Mutational analysis of a nanobody against isochorismatase hydrolase

The target is a bacterial isochorismatase hydrolase, or possibly one domain of it.

Target sequence: MDEHTRPEFSRSALLTIDLQRDFLDVPGTRAVLPAVRRLTAAFRAAGRPVVHVVRLYLPTAATPTPARVPARGAVPGSAGSQLADDLGGQLDHEALLAGQFQEFGPGEHAMYKPRWSAFYGTRLREHLRATGVTTVVVAGCNYPNCPRSTLVDATERDFRTVAVRDAISGWAAAADRELAGMGIACLPAADVLAGLGES

Starting nanobody (VHH) sequence: QVQLVESGGGLVQAGGSLRLSCAASGSISNFEFMGWYRQAPGKQRELVAAIFSDGVTVYADSVKGRFTISRDNAKNTVYLQMNSLKPGDTAVYYCNLEIRRGGRYSLYWGQGTQVTVSS

Predicted starting complex, target first:
């Protein structure tokens, strides 16, 4: 790993992508929850930011595009839009849709994203930079879409980036090679947890 | 409020062993995370070992194979067995405890115990 792309865990933040009740049936997504829970506990204990990124689908008649195809579920106000069991607090959908970061505790927030990437049309970059974050660690649902788009956008914004391969559902064999070619570190959750201990 | 008290530190020769204890004043049945950290003079605090509510453990690379974290829920205590100690292990060792209720958590720290490893 190049010196300019190597993760800096002492200045890292964890992003959890779309780990909401209505998405738990996406293949592999329930299976990553134990690793994500350990990651969130460890980042909290280390005093590092945690951002739970959520998707909310407004009931609209607008013609969908590939990036805007309405999913069945995650409707604002519904139980299915809430974060998976014990991952975070209850979502305030009105605040989130207004573009606010909802605080669950010191350094732990939720945010809404209107598209696949957590950076598209959001203030995530500003939020992360305000706390001195240089390294973005991504987990969530599911690799081909929201986590992949978020990883690419983080790299384009000069963040050091980590994909947690066993904490991202839908991980494909080619993902390691593709992401490594972009300077994105692909690590198991165990290595991320160990890296938090090495400051 | 939960209070954490570390014990078992002291002076030891390189190659020796110590066992640290972290006793909690209240129930730890709802813990999410219990960890041992260390801080050497002039350095930032770093995680050494942790145990999660599901029994999974993690270790810093610098201590793997030498240190073992364990817990005794009946005594509300977590332990750090430190073998094959090196001068680089010299630090104040702190334990912490994360208790989670719903979407909120409380994080508690002990006061620390000094470990000094002489060459």
């Amino acid at each position: 790993m190049d010196e300019h792309t190597r993760p800096e865990f002492s200045r890292s933040a964890l992003l959890t992508i779309d780990l909401q009740r209505d998405f738990l049936d996406v293949p592999g997504t329930r299976a990553v929850l134990p690793a994500v829970r350990r990651l969130t506990a460890a980042f909290r204990a280390a005093g590092r930011p945690v951002v739970h990124v959520v998707r909310l689908y407004l009931p609209t008649a607008a013609t969908p595009t590939p990036a805007r195809v309405p999913a069945r579920g995650a409707v604002p106000g519904s139980a299915g839009s809430q974060l998976a069991d014990d991952l975070g607090g209850q979502l305030d959908h009105e605040a989130l849709l207004a573009g606010q970061f909802q605080e669950f505790g010191p350094g732990e927030h939720a945010m809404y994203k209107p598209r696949w990437s957590a950076f598209y049309g959001t203030r995530l970059r500003e939020h992360l930079r305000a706390t001195g974050v240089t390294t973005v660690v991504v987990a969530g649902c599911n690799y081909p879409n929201c986590p992949r788009s978020t990883l690419v956008d983080a790299t384009e914004r000069d963040f050091r980036t980590v994909a947690v391969r066993d904490a991202i559902s839908g991980w494909a064999a080619a993902a390691d090679r593709e992401l490594a070619g972009m300077g994105i570190a692909c690590l198991p959750a165990a290595d991320v947890l160990a890296g938090l201990g090495e400051s | 409020q939960v209070q954490l008290v570390e014990s078992g530190g002291g002076l030891v020769q390189a190659g020796g062993s110590l066992r640290l204890s972290c006793a909690a004043s209240g129930s730890i049945s709802n813990f999410e995370f219990m960890g041992w950290y260390r801080q050497a003079p002039g350095k930032q605090r770093e995680l050494v070992a942790a145990i999660f509510s599901d029994g999974v453990t993690v270790y810093a690379d610098s201590v793997k194979g030498r240190f073992t974290i364990s817990r005794d829920n009946a005594k509300n205590t977590v332990y750090l067995q430190m073998n094959s100690l090196k001068p680089g292990d010299t630090a104040v060792y702190y334990c912490n405890l994360e208790i989670r209720r719903g979407g909120r958590y409380s994080l508690y720290w002990g006061q620390g115990t000094q470990v000094t490893v002489s060459s």

The site centres on a helix of the target, where Arg37, Arg38 and Arg44 flank the small Ala41, Ala42 and Ala45. Nearby lie a loop bearing Asp86 and a second helix bearing Leu193. Residues are numbered sequentially along each chain, without an antibody numbering scheme. All structures and outcomes here are computed predictions, and none has been measured. Each variant is built on, and compared with, the best design so far, called the current lead.

1. The first variant is Val56→Glu/Tyr105→Gln. In the binder, CDR2 Val56 rests against the target's Arg38, and CDR3 Tyr105 against its Arg44. Against the current lead, the pair likely loses on binding by a wide margin. No reliable complex is modelled. Both mutations put polar groups where nonpolar surface lay along an arginine, which may be costly, but their effects cannot be separated.

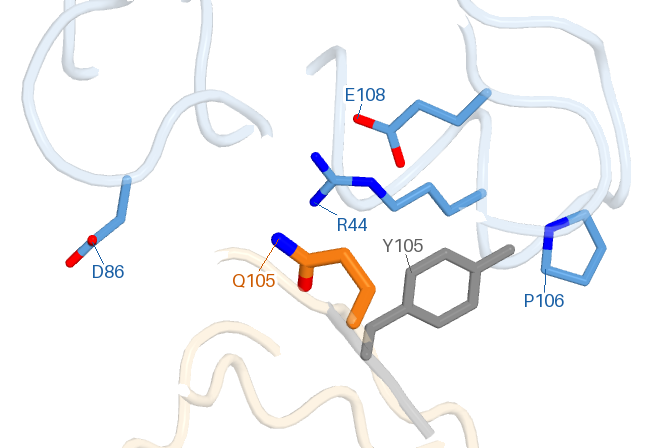
Tyr105→Gln near target Arg44, Asp86, Pro106 and Glu108, with the old side chain gray, the new one orange and target residues blue. These views use one predicted model apiece and draw its polar contacts as dashes; only those that persist from model to model count as bonds in the text.

2. Glu98→Gln/Ser106→Thr alters CDR3, where Glu98 touches the target's Ala41 and forms a salt bridge with Arg44, while Ser106 has no consistent contact. With these mutations, the binder plausibly binds much better, and both are carried forward. Gln98 hydrogen-bonds to Arg44 and the Ala41 backbone, and binder Arg104 gains a hydrogen bond to the backbone of target Phe104. An amide both donates and accepts hydrogen bonds, which may suit this spot, although Thr106 could contribute indirectly.

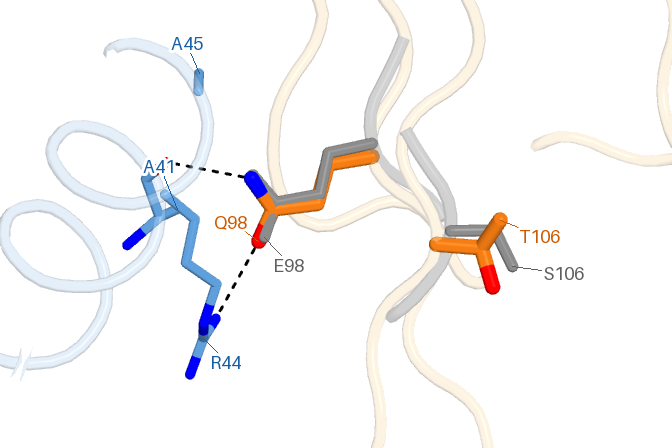
Glu98→Gln/Ser106→Thr with target Ala41, Arg44 and Ala45.

3. Gln98→Phe/Arg104→Phe replaces the CDR3 residues that hydrogen-bond to the target's Ala41, Arg44 and Phe104. Following this change, the complex shows severely impaired predicted binding. The binder adopts a different pose, its Phe98 lying on target Leu58, Pro76 and Leu97, and its Phe104 on target Leu97, Ala98, Gly99 and Tyr112. Phenyl rings cannot reproduce the polar bonds that probably help position the loop.

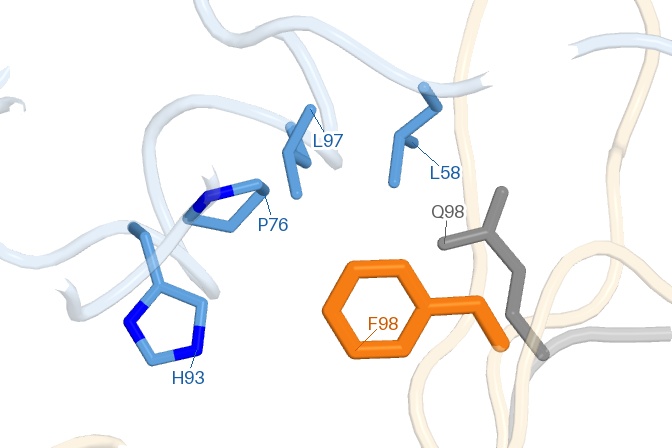
Gln98→Phe with target Leu58, Pro76, His93 and Leu97, the lead superposed on the variant's pose.

4. Arg100→Leu/Tyr105→Pro also lies in CDR3. Arg100 forms a salt bridge with the target's Asp86 while close to the like-charged Arg37, and Tyr105 hydrogen-bonds to Arg44 and the Asp86 backbone. The predicted affinity is compromised. Leu100 only grazes Arg37, Pro105 lies against Arg44 without those hydrogen bonds, and binder Arg104 trades its backbone bond for a position beside target Arg44. Losing the links to Asp86 may explain the decline.

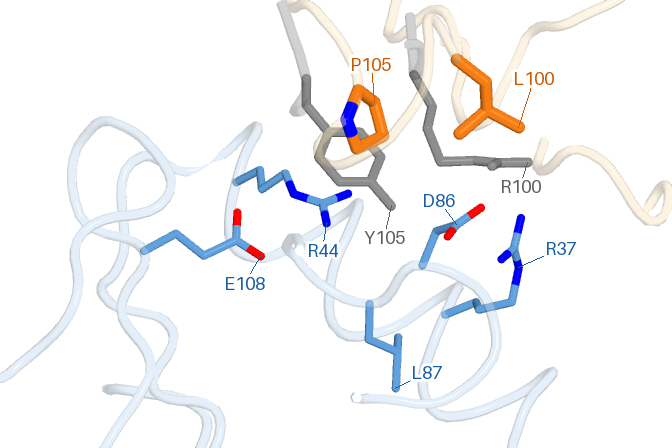
Arg100→Leu/Tyr105→Pro with target Arg37, Arg44, Asp86, Leu87 and Glu108.

5. Arg100→Phe changes only the binder residue paired with the target's Asp86. As far as predicted binding goes, the mutation is detrimental. Phe100 still touches Asp86 but cannot form the salt bridge, and binder Leu107 moves from target Ala45 to Arg44. In this lead, the ion pair appears to be worth more than relief from repulsion by Arg37, which fits the leucine variant too.

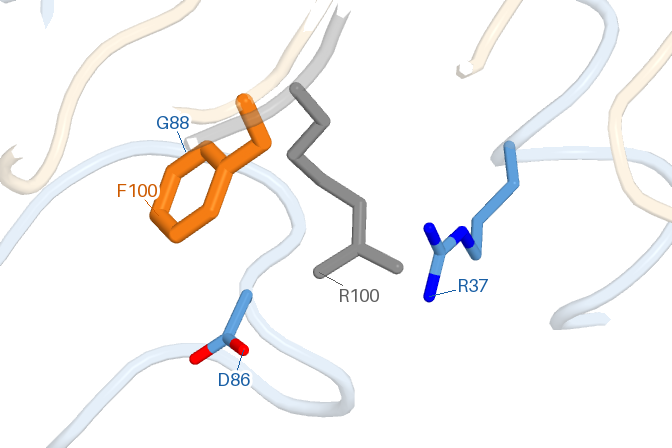
Arg100→Phe with target Arg37, Asp86 and Gly88.

6. Phe52→Asp/Asp54→Glu concerns CDR2. Phe52 covers the target's Arg38, Ala41, Ala42 and Leu193, and Asp54 forms a salt bridge with Arg38. The computed verdict is greatly worsened binding, and no credible pose emerges. Although the helix is rich in arginine, aspartate at position 52 would bring a charge onto a largely nonpolar patch. The longer Glu54 may also fit its partner less well.

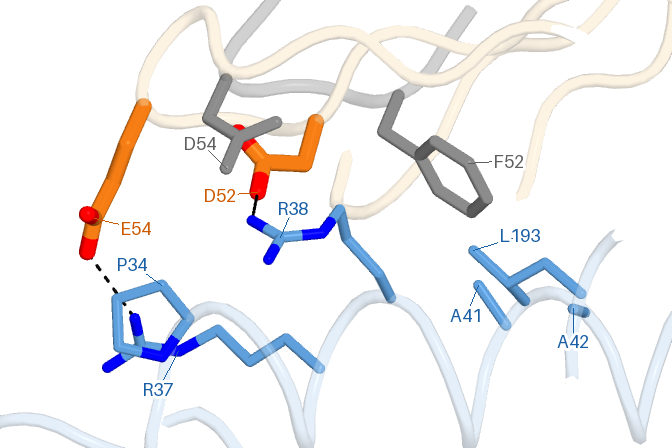
Phe52→Asp/Asp54→Glu with target Pro34, Arg37, Arg38, Ala41, Ala42 and Leu193.

7. Thr57→Ile/Tyr105→Pro combines a CDR2 position lacking a stable contact with the CDR3 tyrosine bonded to the target's Arg44 and Asp86. The pair likely wins on binding and enters the current lead. Ile57 makes no lasting contact, and Pro105 rests on Arg44. The binder's framework Tyr37 now meets target Ala45 and Ala46 and hydrogen-bonds to the Ala42 backbone, while binder Leu47 leaves Gly197 and Phe52 leaves Ala41. Either mutation could drive this reseating. Proline is evidently tolerated here, which points to Leu100 as the likelier liability in variant 4.

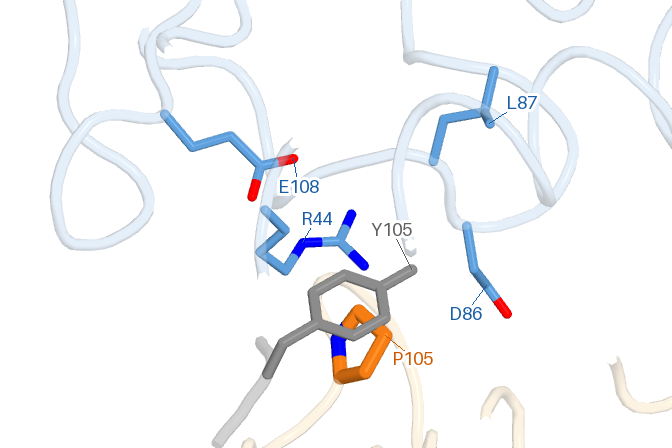
Tyr105→Pro with target Arg44, Asp86, Leu87 and Glu108.

8. Leu107→Met exchanges a CDR3 residue lying against the target's Arg44. With methionine in place, the binder plausibly binds about as well as before, and leucine is kept. Met107 reaches Ala45 as well as Arg44, but framework hydrogen bonds to target Arg48 and Ser199 disappear. The gains and losses may cancel, and either aliphatic side chain seems adequate.

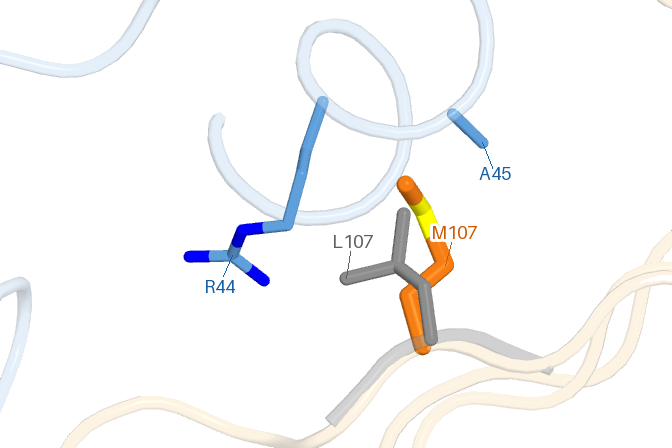
Leu107→Met with target Arg44 and Ala45.

9. Phe33→Ala removes a CDR1 ring that sits on the target's Ala41 and Ala42. Following this mutation, the complex shows improved predicted binding, and the variant becomes the current lead. Ala33 scarcely reaches Ala41, but binder Phe52 regains that residue. In the framework, Gln44 meets target Arg48 and Asp61 forms a backbone hydrogen bond with target Ala194, although Tyr37 loses its bond to Ala42. The ring may have crowded the helix, so that removing it lets other residues settle.

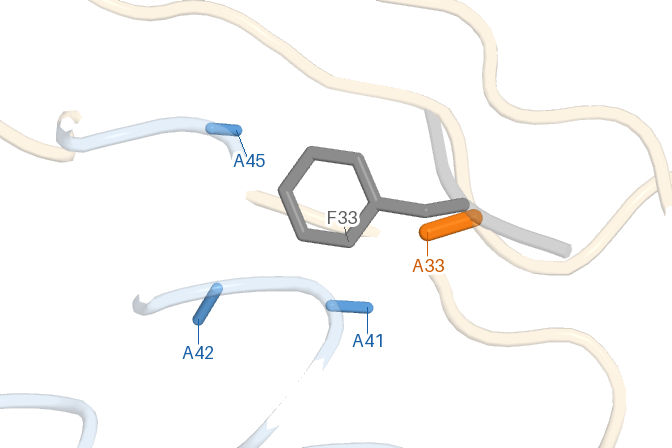
Phe33→Ala with target Ala41, Ala42 and Ala45.

10. Tyr59→Ile affects a CDR2 residue in marginal contact with the target's Ala194. The predicted affinity is essentially unaltered, and tyrosine stays. Ile59 is equally peripheral, and new contacts from binder Ala60 and Ser62 to target Gly197 bring no evident benefit. The position probably lies too far out for its side chain to matter much.

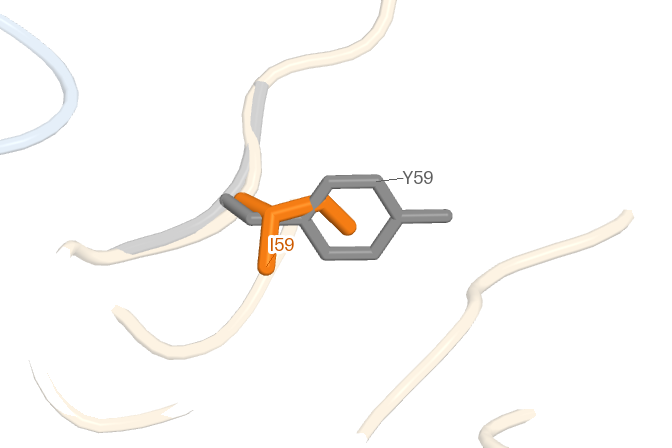
Tyr59→Ile, with no target residue near enough to be drawn.

11. Phe52→Ile/Gly102→Ser changes the CDR2 ring on the target's Arg38, Ala41 and Leu193, along with a CDR3 glycine that brushes Asp86. For predicted binding, the combination is strongly detrimental, and the model finds no dependable placement. Isoleucine is hydrophobic but lacks a flat face to lay over this patch. Serine may separately restrict the CDR3 backbone.

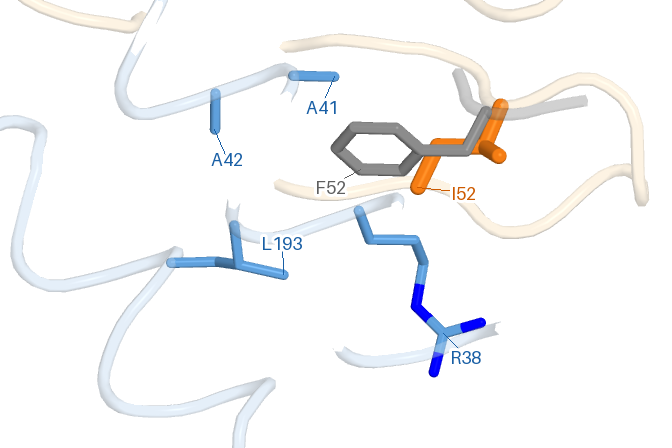
Phe52→Ile on the lead's pose, with target Arg38, Ala41, Ala42 and Leu193.

12. Ala33→Pro/Phe52→Met pairs the CDR1 alanine at the edge of the target's Ala41 with the CDR2 ring spanning Arg38, Ala41 and Leu193. The verdict is a steep fall in predicted binding, without a convincing complex. Flexible methionine may be a poor substitute for a rigid ring, and proline could distort the backbone at position 33.

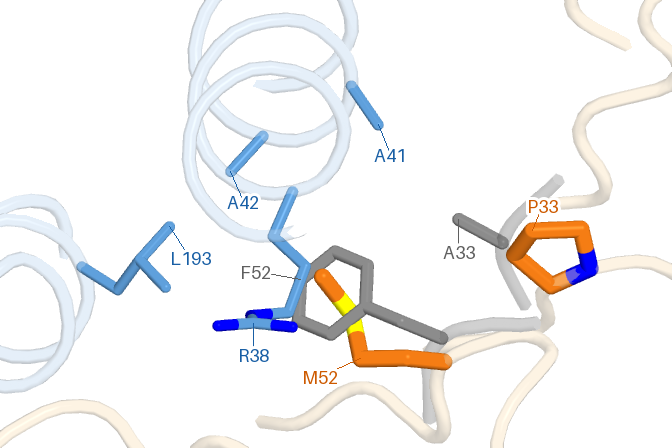
Ala33→Pro/Phe52→Met on the lead's pose, with target Arg38, Ala41, Ala42 and Leu193.

13. Phe52→Trp/Leu107→Tyr enlarges the binder's CDR2 contact with the target's Arg38, Ala41 and Leu193, and its CDR3 contact with Arg44. Against the current lead, the variant likely loses heavily on binding. Its pose is unresolved. Tryptophan preserves aromatic character, so excess bulk at one or both positions is a reasonable explanation.

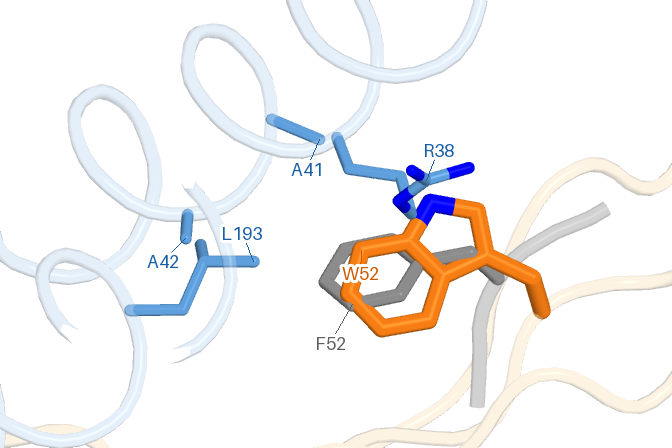
Phe52→Trp on the lead's pose, with target Arg38, Ala41, Ala42 and Leu193.

14. Phe52→Lys/Ser53→Lys replaces the same CDR2 ring and its neighbour, which lightly touches the target's Arg37. With both lysines in place, the binder plausibly binds far worse, and no trustworthy pose results. Positive charges beside Arg37 and Arg38 would be expected to repel, compounding the loss of the ring.

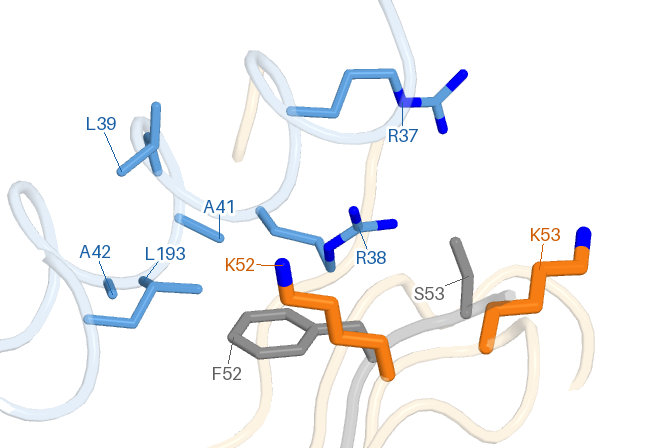
Phe52→Lys/Ser53→Lys on the lead's pose, with target Arg37, Arg38, Ala41 and Leu193.

15. Arg104→Phe/Pro105→Ser returns to CDR3. Binder Arg104 now lies against the target's Arg44, Phe104 and Gly105 and forms a salt bridge with Glu108, while Pro105 rests on Arg44. Following these mutations, predicted binding is sharply impaired, with no well-defined complex. Phenylalanine cannot pair with Glu108, and serine may loosen a loop that proline holds in shape.

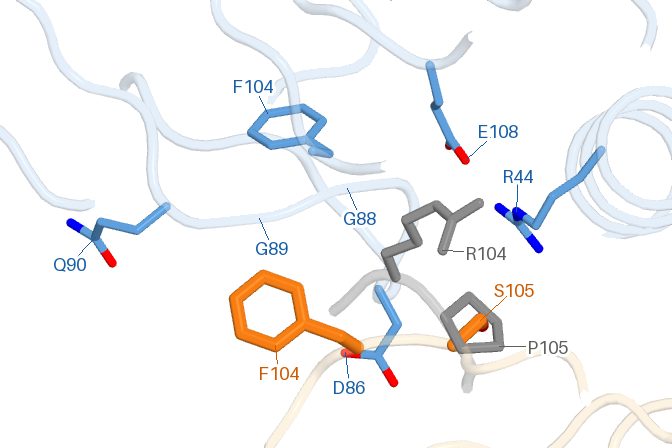
Arg104→Phe/Pro105→Ser on the lead's pose, with target Arg44, Asp86, Phe104 and Glu108.

16. Gly103→His/Arg104→Trp alters a CDR3 glycine skimming the target's Asp86 and Gly88, and the arginine paired with Glu108. The expected affinity is badly compromised, and the binder cannot be placed with confidence. As in variants 3 and 15, an aromatic residue removes the polar interactions of Arg104. Histidine may also crowd the target's loop.

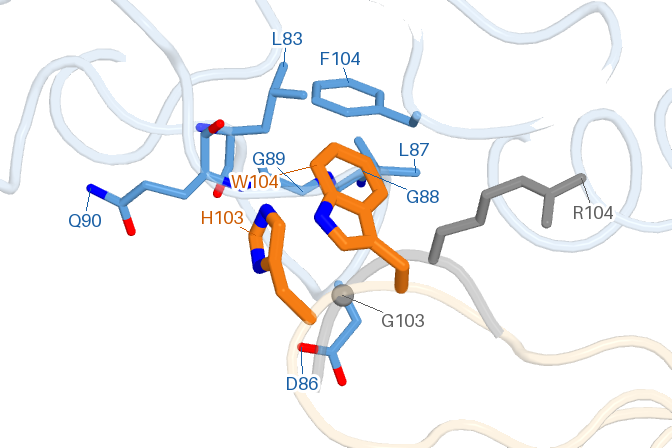
Gly103→His/Arg104→Trp on the lead's pose, with target Asp86, Gly88, Gly89 and Phe104.

17. Glu32→Leu/Pro105→His changes the CDR1 glutamate that forms a salt bridge with the target's Arg37, and the CDR3 proline on Arg44. As far as modelled binding goes, the pair is highly detrimental. The pose shifts, leaving Leu32 just within reach of Arg44. His105 hydrogen-bonds to target Arg44, Glu108 and the Phe104 backbone, but framework contacts with target Ala46 and Arg48 are lost. The new bonds apparently cannot offset these losses and the missing salt bridge.

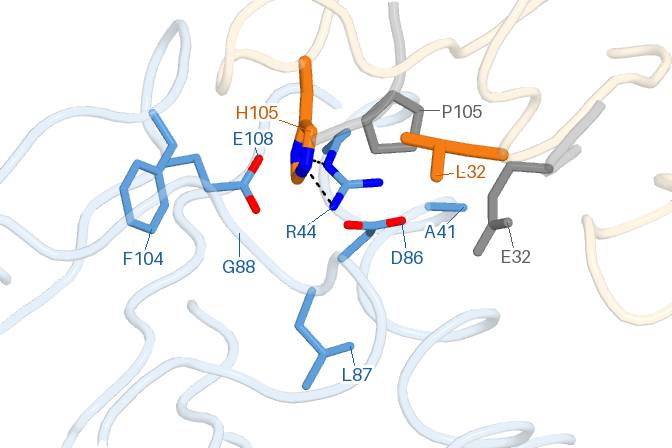
Glu32→Leu/Pro105→His with target Ala41, Arg44, Phe104 and Glu108.

18. Glu32→Gly/Gly103→Val replaces the CDR1 partner of the target's Arg37 and the CDR3 glycine beside Asp86 and Gly88. The computed verdict is much worsened binding, with no reliable pose. Loss of the Arg37 salt bridge is shared with variant 17, although branched valine may also strain the loop or crowd the target.

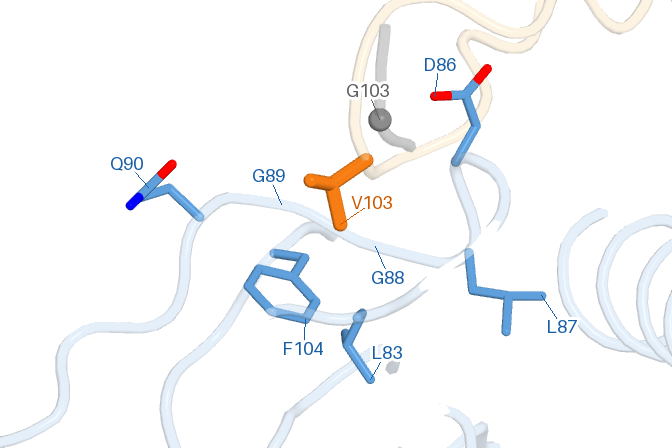
Gly103→Val on the lead's pose, with target Asp86, Leu87, Gly88 and Gly89.

The best design overall is variant 9, which carries Phe33→Ala/Thr57→Ile/Glu98→Gln/Tyr105→Pro/Ser106→Thr. Its interface is modelled with confidence, and it is predicted to bind far better than the starting nanobody.

Final sequence: QVQLVESGGGLVQAGGSLRLSCAASGSISNFEAMGWYRQAPGKQRELVAAIFSDGVIVYADSVKGRFTISRDNAKNTVYLQMNSLKPGDTAVYYCNLQIRRGGRPTLYWGQGTQVTVSS

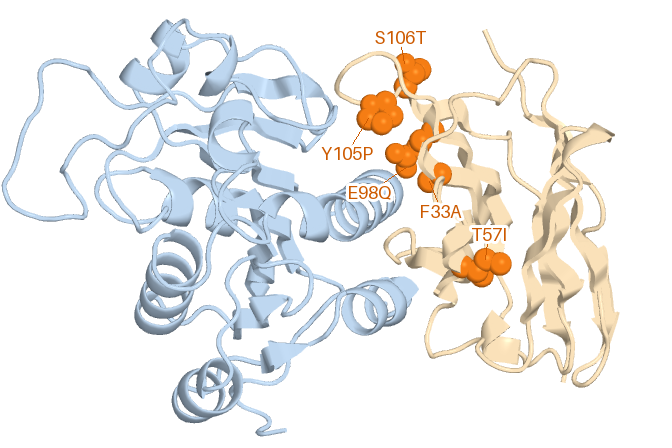
The final complex, with the target pale blue, the binder pale orange and side chains that differ from the start as orange spheres.

The predictions favor a binder that meets the helix's arginines with acidic or polar groups and covers its alanines without crowding them. Binder Glu32 and Asp54 pair with target Arg37 and Arg38, Gln98 bonds to Arg44 and the Ala41 backbone, and Arg104 reaches Glu108. Phenylalanine is preferred at position 52, over target Arg38, Ala41 and Leu193, flanked by the nonpolar Val56 and Val58. Position 33 favors alanine over phenylalanine, while proline at 105 and leucine or methionine at 107 suit the flank of Arg44. The framework extends the interface, with Tyr37 and Trp109 on target Ala45, Gln44 on Arg48, and backbone bonds from Leu47 and Asp61 to target Leu196 and Ala194.

The predictions disfavor charge or a different shape at binder position 52, lysines facing the arginine-rich helix, loss of Glu32, aromatic residues at 104, and larger residues in place of Gly102 or Gly103. These cautions come from paired mutations, so individual blame remains uncertain. Hydrophobic replacement of Arg100 is also disfavored, though it was examined only in an earlier lead, whose salt bridge to target Asp86 is absent from the final model.